Q: What chemical problem does this site pose for a binder?

A: The target, a hemerythrin HHE cation binding domain-containing protein from Nannocystis, presents a mostly helical surface where leucines and alanines lie among arginines and acidic residues. A binder must cover the nonpolar patches while accommodating both kinds of charge. Every structure and outcome here is a computational prediction, not an assay result.

Q: The target's sequence is: MIESAQDPTIYQVIRDQHRAIAEQLDALSREQDVARGQQLFAEVRDALERHARAEEAVFYDIFARGDAEGKALAKDAERDHSQVRQQLAELEAMRADDAEWGAKIEALTRSVTEHVEFEEDKLFAAVEELLDDDQARTLAETFEALQSRVEPEAAA

The starting binder, a 64-residue minibinder with two helices, is: MSSSSSSSSSSEREELKKMFRVLLKYFEEAVEEYEESEEESDEEGLEMLEEFARFLTILSLQLF

Predicted structure:
Amino acid sequence: MIESAQDPTIYQVIRDQHRAIAEQLDALSREQDVARGQQLFAEVRDALERHARAEEAVFYDIFARGDAEGKALAKDAERDHSQVRQQLAELEAMRADDAEWGAKIEALTRSVTEHVEFEEDKLFAAVEELLDDDQARTLAETFEALQSRVEPEAAA
Amino acid sequence: MSSSSSSSSSSEREELKKMFRVLLKYFEEAVEEYEESEEESDEEGLEMLEEFARFLTILSLQLF
Repeated sequence: MIESAQDPTIYQVIRDQHRAIAEQLDALSREQDVARGQQLFAEVRDALERHARAEEAVFYDIFARGDAEGKALAKDAERDHSQVRQQLAELEAMRADDAEWGAKIEALTRSVTEHVEFEEDKLFAAVEELLDDDQARTLAETFEALQSRVEPEAAA
Repeated sequence: MSSSSSSSSSSEREELKKMFRVLLKYFEEAVEEYEESEEESDEEGLEMLEEFARFLTILSLQLF
């Protein structure tokens, strides 16, 4: 307990990843070089997919075991994830110099922003009614473990 | 003799917390091995890891 003053809660971990993804999407939306745009897209796609899968396996599972309202929130969140995955697949099938690229990046950004707002407002409030701080910190450990965030060069 | 155990539940909980930590360490190793695999989209392996994460989630909610 006392030693975990630096251990994040699941809410802090998710918020931090949302912020990093938003910064990646902003950089992507401003990029005009085709090769750099392709690279930034690949990075944000990977970040979004790892984030979404961990949320589905760890964070949304809390709601799936709850009452009908919790299950509906989890279903809405997973529907947002499905929309984002479809948008990512569309972008992956095109080139960054395609005439529709910019509009599709804007649409992706809007979808992610709306999902983040729903999550940090409605889902977090609902989960905070179910968990104490120790539980929220323990879930963060499982959440981060699933994403395999231990880099070999960081292990020194 | 009933094992309704108001007198020993903290010892059982500590044993279960130890089990959770062992399972989490095993899970971390399994994820790392999956990430190091050269099989590009081994969806079955990832789904198994995700089910393992679900189990760890349930266990932790009961223990902490």

Binder Arg54 rests against target Ala57 and forms a salt bridge with Asp61, while binder Ile58 grazes target Asp61 and Arg65. Will Arg54Gln + Ile58Tyr let the binder engage the target more strongly?

A: No, less strongly, by prediction, and the mutant has no reliable placement. Glutamine lacks the charge for that salt bridge and tyrosine adds bulk, so either could be responsible. The start remains the working design.

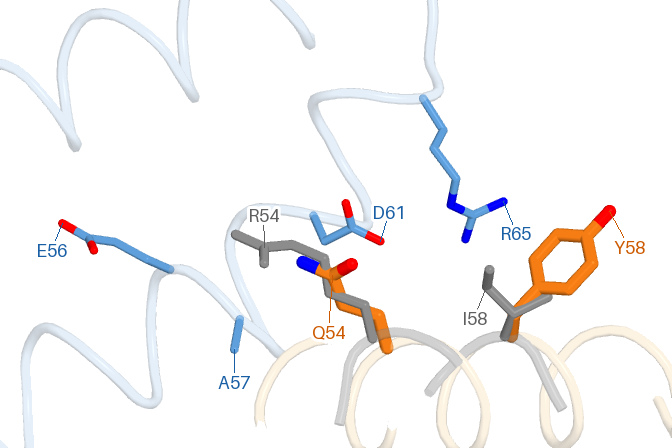
Arg54Gln + Ile58Tyr near target Ala57, Asp61 and Arg65, with old side chains gray, new ones orange and target residues blue. In every panel, a dashed line is a polar contact in that particular model; a bond that most other predictions lack is treated as absent in the text.

Q: Binder Phe27 lies against target Ala145 and Leu146, and binder Ile58 skims target Asp61 and Arg65. Does Phe27Tyr + Ile58Gln strengthen or weaken the complex?

A: It is predicted to weaken it, leaving the binding geometry uncertain, and is dropped. A hydroxyl may be unwelcome on that nonpolar patch, but its effect cannot be separated from the glutamine's.

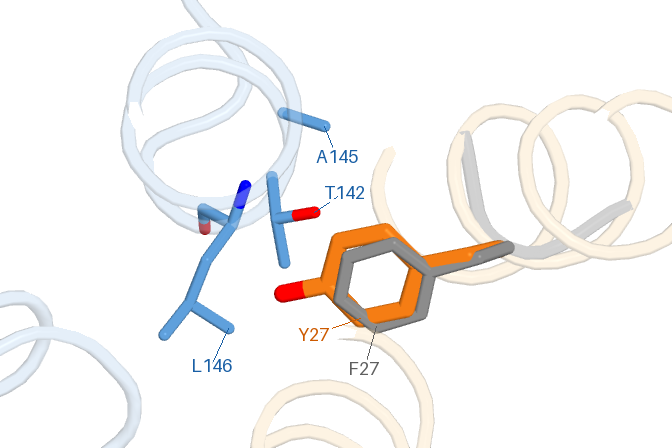
Phe27Tyr, overlaid on the earlier design's pose, with target Thr142, Ala145 and Leu146.

Q: Binder Thr57 touches target Leu139. For binding, is Thr57Asp an upgrade or a downgrade?

A: A predicted downgrade, with no dependable pose, so threonine stays. Aspartate would put a charge against a leucine, probably losing contact with water and getting no partner in return.

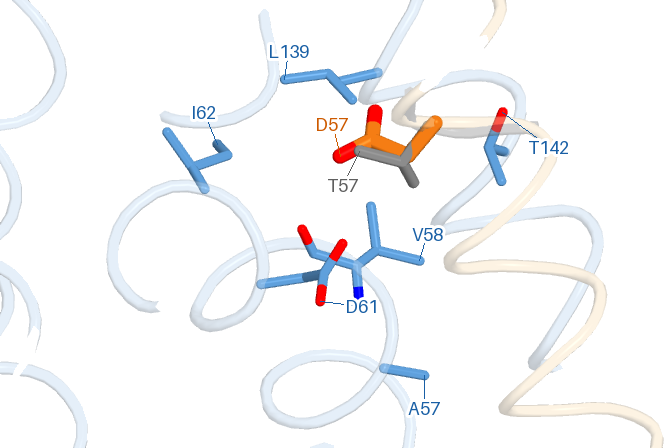
Thr57Asp, overlaid on the earlier design's pose, with target Val58, Asp61, Leu139 and Thr142.

Q: Binder Glu35 hydrogen-bonds to target Ser148. Will Glu35Met make the binder hold on more strongly?

A: No, about as strongly in the predictions. Methionine only brushes target Leu146 and Ser148. Perhaps the hydrogen bond is worth little, or the light nonpolar contact offsets its loss. Glutamate stays.

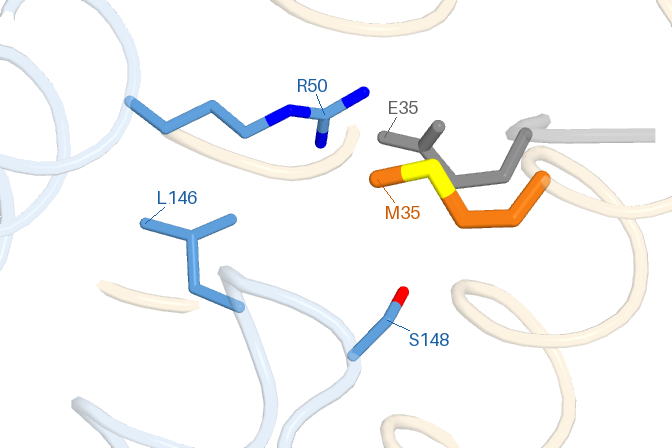
Glu35Met with target Arg50, Leu146 and Ser148.

Q: Phe64, at the binder's C-terminus, sits against target Gln135 and Thr138. Does Phe64Tyr strengthen or weaken the complex?

A: It strengthens it greatly, as modelled, and this mutant becomes the working design. Tyrosine touches the same residues, so the contacts do not explain so large a gain. Its hydroxyl may suit these polar neighbors while the ring preserves the packing.

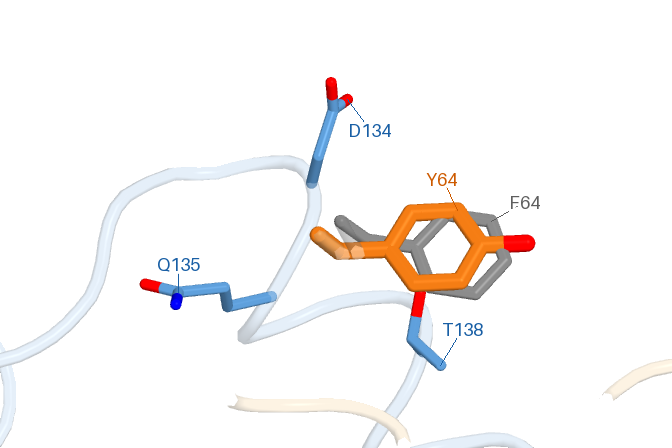
Phe64Tyr with target Asp134, Gln135 and Thr138.

Q: Binder Val31 contacts target Leu146, and binder Glu35 now forms salt bridges with target Arg50 and Arg149. Is Val31Phe + Glu35Asp an upgrade or a downgrade?

A: A steep predicted downgrade, with no trustworthy pose, and both are discarded. Phenylalanine may overfill the valine's space, or the shorter aspartate may miss the arginines. Methionine's earlier tolerance at position 35 hints at the ring, but that was a different background.

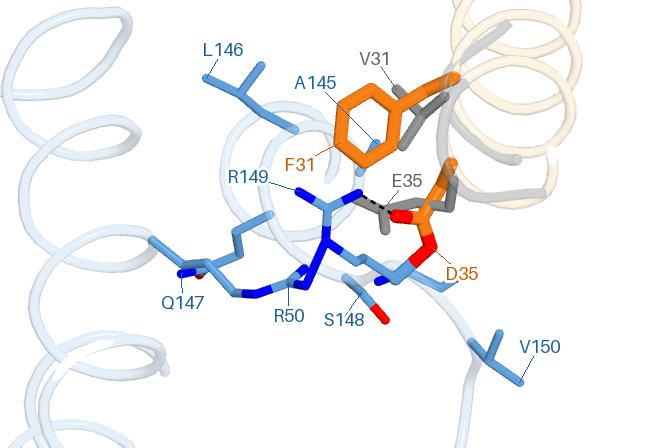
Val31Phe + Glu35Asp with target Arg50, Leu146 and Arg149.

Q: Binder Arg21 forms a salt bridge with target Glu141. Will Arg21Leu let the binder engage more strongly?

A: No, it is expected to bind far less strongly, and its position on the target becomes uncertain. Leucine cannot pair with a carboxylate, which suggests this salt bridge is an important anchor. Arginine stays.

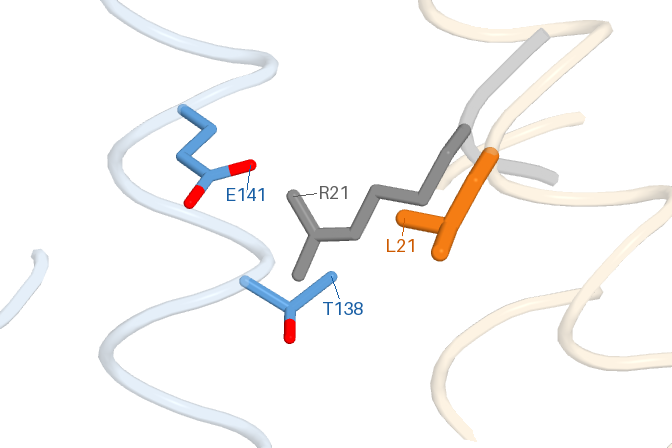
Arg21Leu with target Thr138 and Glu141.

Q: Binder Leu56 makes only glancing contact with target Thr142. Does Leu56Gln strengthen or weaken the complex?

A: It weakens it severely in the predictions, with no convincing pose, so leucine stays. Such a light contact hardly accounts for the loss. Leucine might also help hold the binder's helices together, which a polar amide would do poorly.

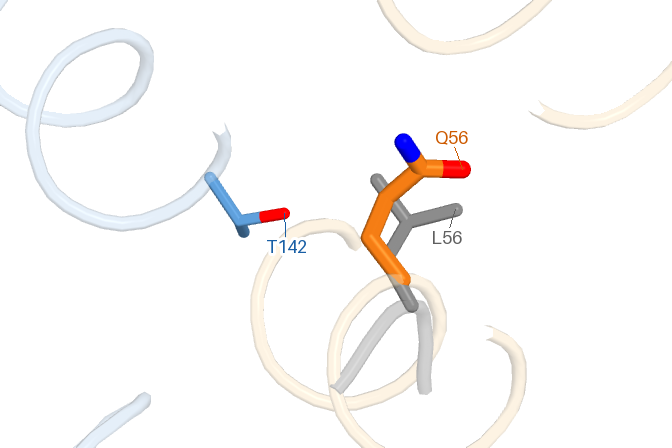
Leu56Gln with target Thr142.

Q: Binder Glu50 lies along target Arg53, Ala57 and Leu146, and makes a salt bridge with that arginine. Is Glu50Pro an upgrade or a downgrade?

A: A computed downgrade, and it is set aside. Proline still touches target Arg53 but loses the salt bridge and the other contacts. It also lacks a backbone NH, so it may disturb the binder's second helix.

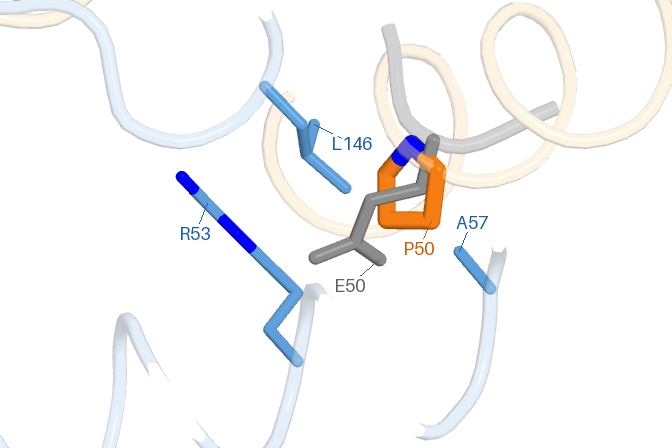
Glu50Pro with target Arg53, Ala57 and Leu146.

Q: Binder Glu28 rests on target Ala145. Will Glu28Arg let the binder engage more strongly?

A: Yes, more strongly by prediction, and it joins the working design. Arginine lightly touches target Glu141 and Ala145, while binder Glu35 loses its salt bridge to target Arg50. Replacing a negative charge with a positive one near target Glu141 is the likely benefit.

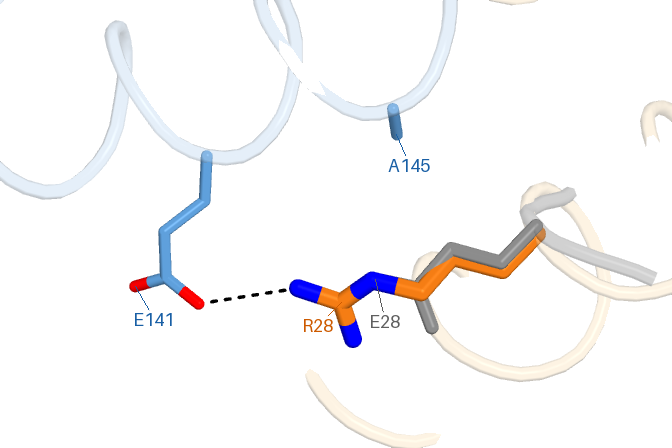
Glu28Arg with target Glu141 and Ala145.

Q: Binder Glu32 has no lasting contact with the target. Does Glu32Gln strengthen or weaken the complex?

A: It does neither, as computed, and is not adopted. Glutamine also stays clear of the target, so this charge seems to matter little. Binder Glu35 regains its bridge to target Arg50 without evident benefit.

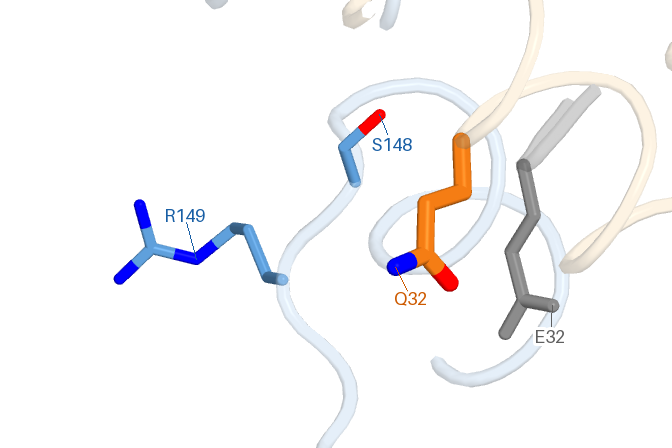
Glu32Gln with target Ser148 and Arg149.

Q: Glu40, in a binder loop, also makes no steady contact. Is Glu40Ile an upgrade or a downgrade?

A: Neither; the predictions show a sideways move, and glutamate stays. Binder Glu35 again pairs with target Arg50, but the isoleucine apparently has no target surface within reach to cover.

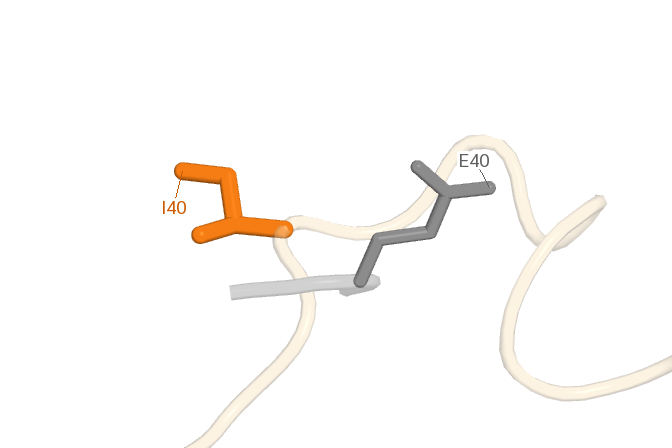
Glu40Ile, with the old binder overlaid on the new pose and no target residue near enough to draw.

Q: Binder Ser60 touches target Thr138, while binder Ser3, Ser41 and Leu59 make no steady contact. Will Ser3Ile + Ser41Gly + Leu59Phe + Ser60Ala let the binder engage more strongly?

A: No, far less strongly, as modelled, and none is kept. Ala60 still meets target Thr138, Ile3 grazes target Leu130, and Gly41 and Phe59 remain out of contact. Binder Glu35 pairs with target Arg50. Binder Ile58 takes over from Leu61 against target Arg65, and binder Arg54 loses a hydrogen bond to the backbone of target Glu56. The second helix may have shifted, but no one substitution can be blamed.

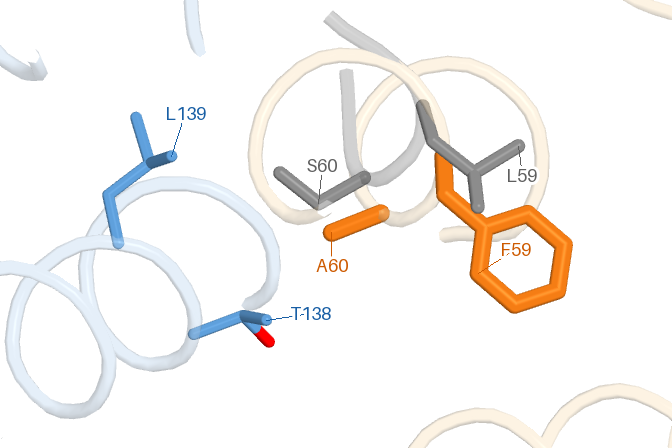
Ser60Ala + Leu59Phe with target Thr138 and Leu139.

Q: Binder Ser3 is free of the target, and binder Ile58 just brushes target Asp61. Does Ser3Ile + Ile58Glu strengthen or weaken the complex?

A: It is predicted to strengthen it, and both enter the working design. Ile3 makes no steady contact. Glu58 forms a salt bridge with target Arg65, though it sits near the like charge of target Asp61, and binder Glu35 recovers its bridge to target Arg50. The new attraction plausibly outweighs the repulsion, but neither substitution appears alone.

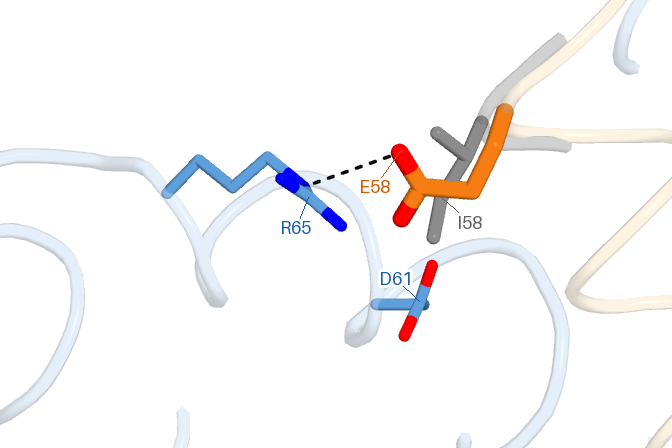
Ile58Glu with target Asp61 and Arg65.

Q: Binder Leu46 leans on target Arg53, while binder Ser11, Leu16 and Glu32 have no stable contacts. Is Ser11Glu + Leu16Gly + Glu32Gln + Leu46Met an upgrade or a downgrade?

A: A predicted upgrade, and all four are carried forward. Met46 keeps the contact with target Arg53, Gln32 skims target Ser148, and Glu11 and Gly16 stay clear. Flexible methionine may fit the arginine's carbon chain better, but the contacts reveal no clear cause, and Glu32Gln alone was neutral earlier.

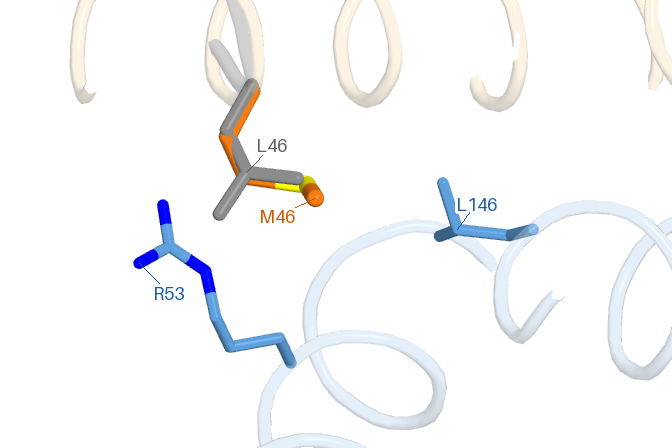
Leu46Met with target Arg53 and Leu146.

Q: Binder Glu44 has no sustained contact with the target. Will Glu44Ala let the binder engage more strongly?

A: No, about as strongly by prediction, so glutamate stays. Alanine makes no contact either and suits a helix, which may be why little changes, although binder Leu61 loses touch with target Leu139.

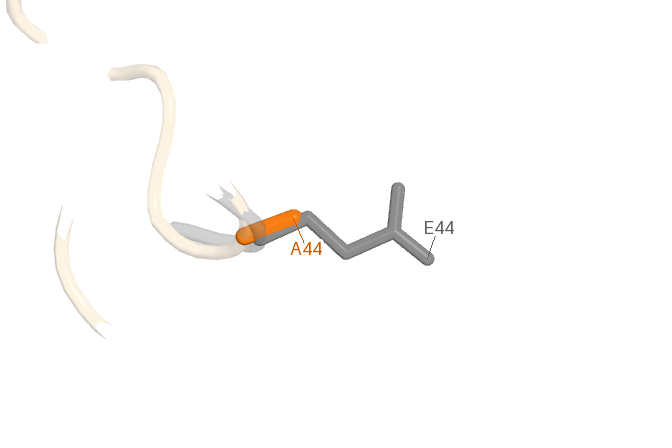
Glu44Ala, with no target residue near enough to draw.

Q: Binder Leu61 nestles against target Arg65, Gln135 and Leu139, with a backbone hydrogen bond to Gln135. Does Leu61Tyr strengthen or weaken the complex?

A: It weakens it sharply in the predictions and is rejected. Tyrosine gives up those contacts and meets target Leu131 instead. Binder Arg54 also leaves target Ala57, and binder Leu56 leaves target Thr142. The ring is probably too large for this spot and displaces the helix.

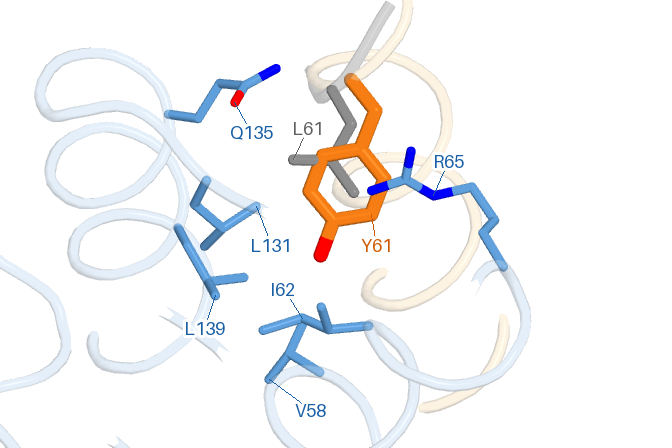
Leu61Tyr with target Arg65, Leu131, Gln135 and Leu139.

Q: Which design comes out best overall?

A: The working design, carrying Ser3Ile + Ser11Glu + Leu16Gly + Glu28Arg + Glu32Gln + Leu46Met + Ile58Glu + Phe64Tyr. It is predicted to bind far better than the start, with a confidently modelled interface. Its sequence is: MSISSSSSSSEEREEGKKMFRVLLKYFREAVQEYEESEEESDEEGMEMLEEFARFLTELSLQLY

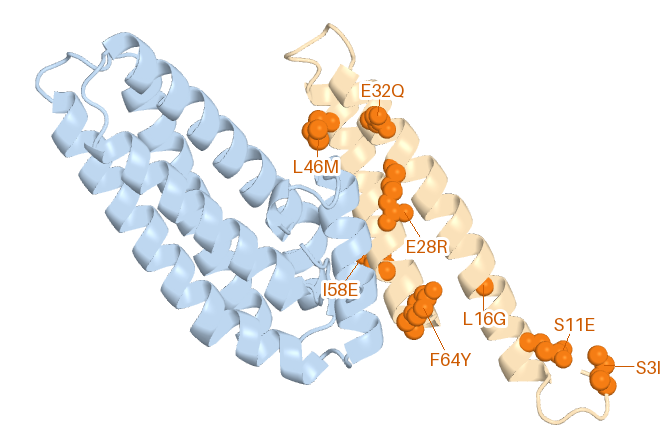
The whole final complex, with the target pale blue, the binder pale orange and side chains that differ from the start as orange spheres.

Q: What does this target want from a binder?

A: The predictions favor positive charge facing target Glu141, where binder Arg21 and Arg28 both form salt bridges in the final model. They favor tyrosine at binder position 64, beside target Thr138, the largest gain from a single substitution.

Nonpolar contact carries much of the rest. Binder Phe20 meets target Thr138, Leu24 meets Glu141, Phe27 and Val31 cover Leu146, Leu56 touches Thr142, and Thr57 and Leu61 cover Leu139. Among these, the single substitutions support keeping leucine at 56 and 61 and an uncharged residue at 57.

Binder glutamates pair with the target's arginines: Glu43 and Glu50 with Arg53, and Glu35, more dispensably, with Arg50. Binder Glu58 is less certain, since it arrives with another substitution and the final model shows only its closeness to target Asp61, without the Arg65 bridge.

The predictions argue against leucine at binder position 21, proline at 50, glutamine at 56, aspartate at 57 and tyrosine at 61, while single changes at 32, 40 and 44 make little difference.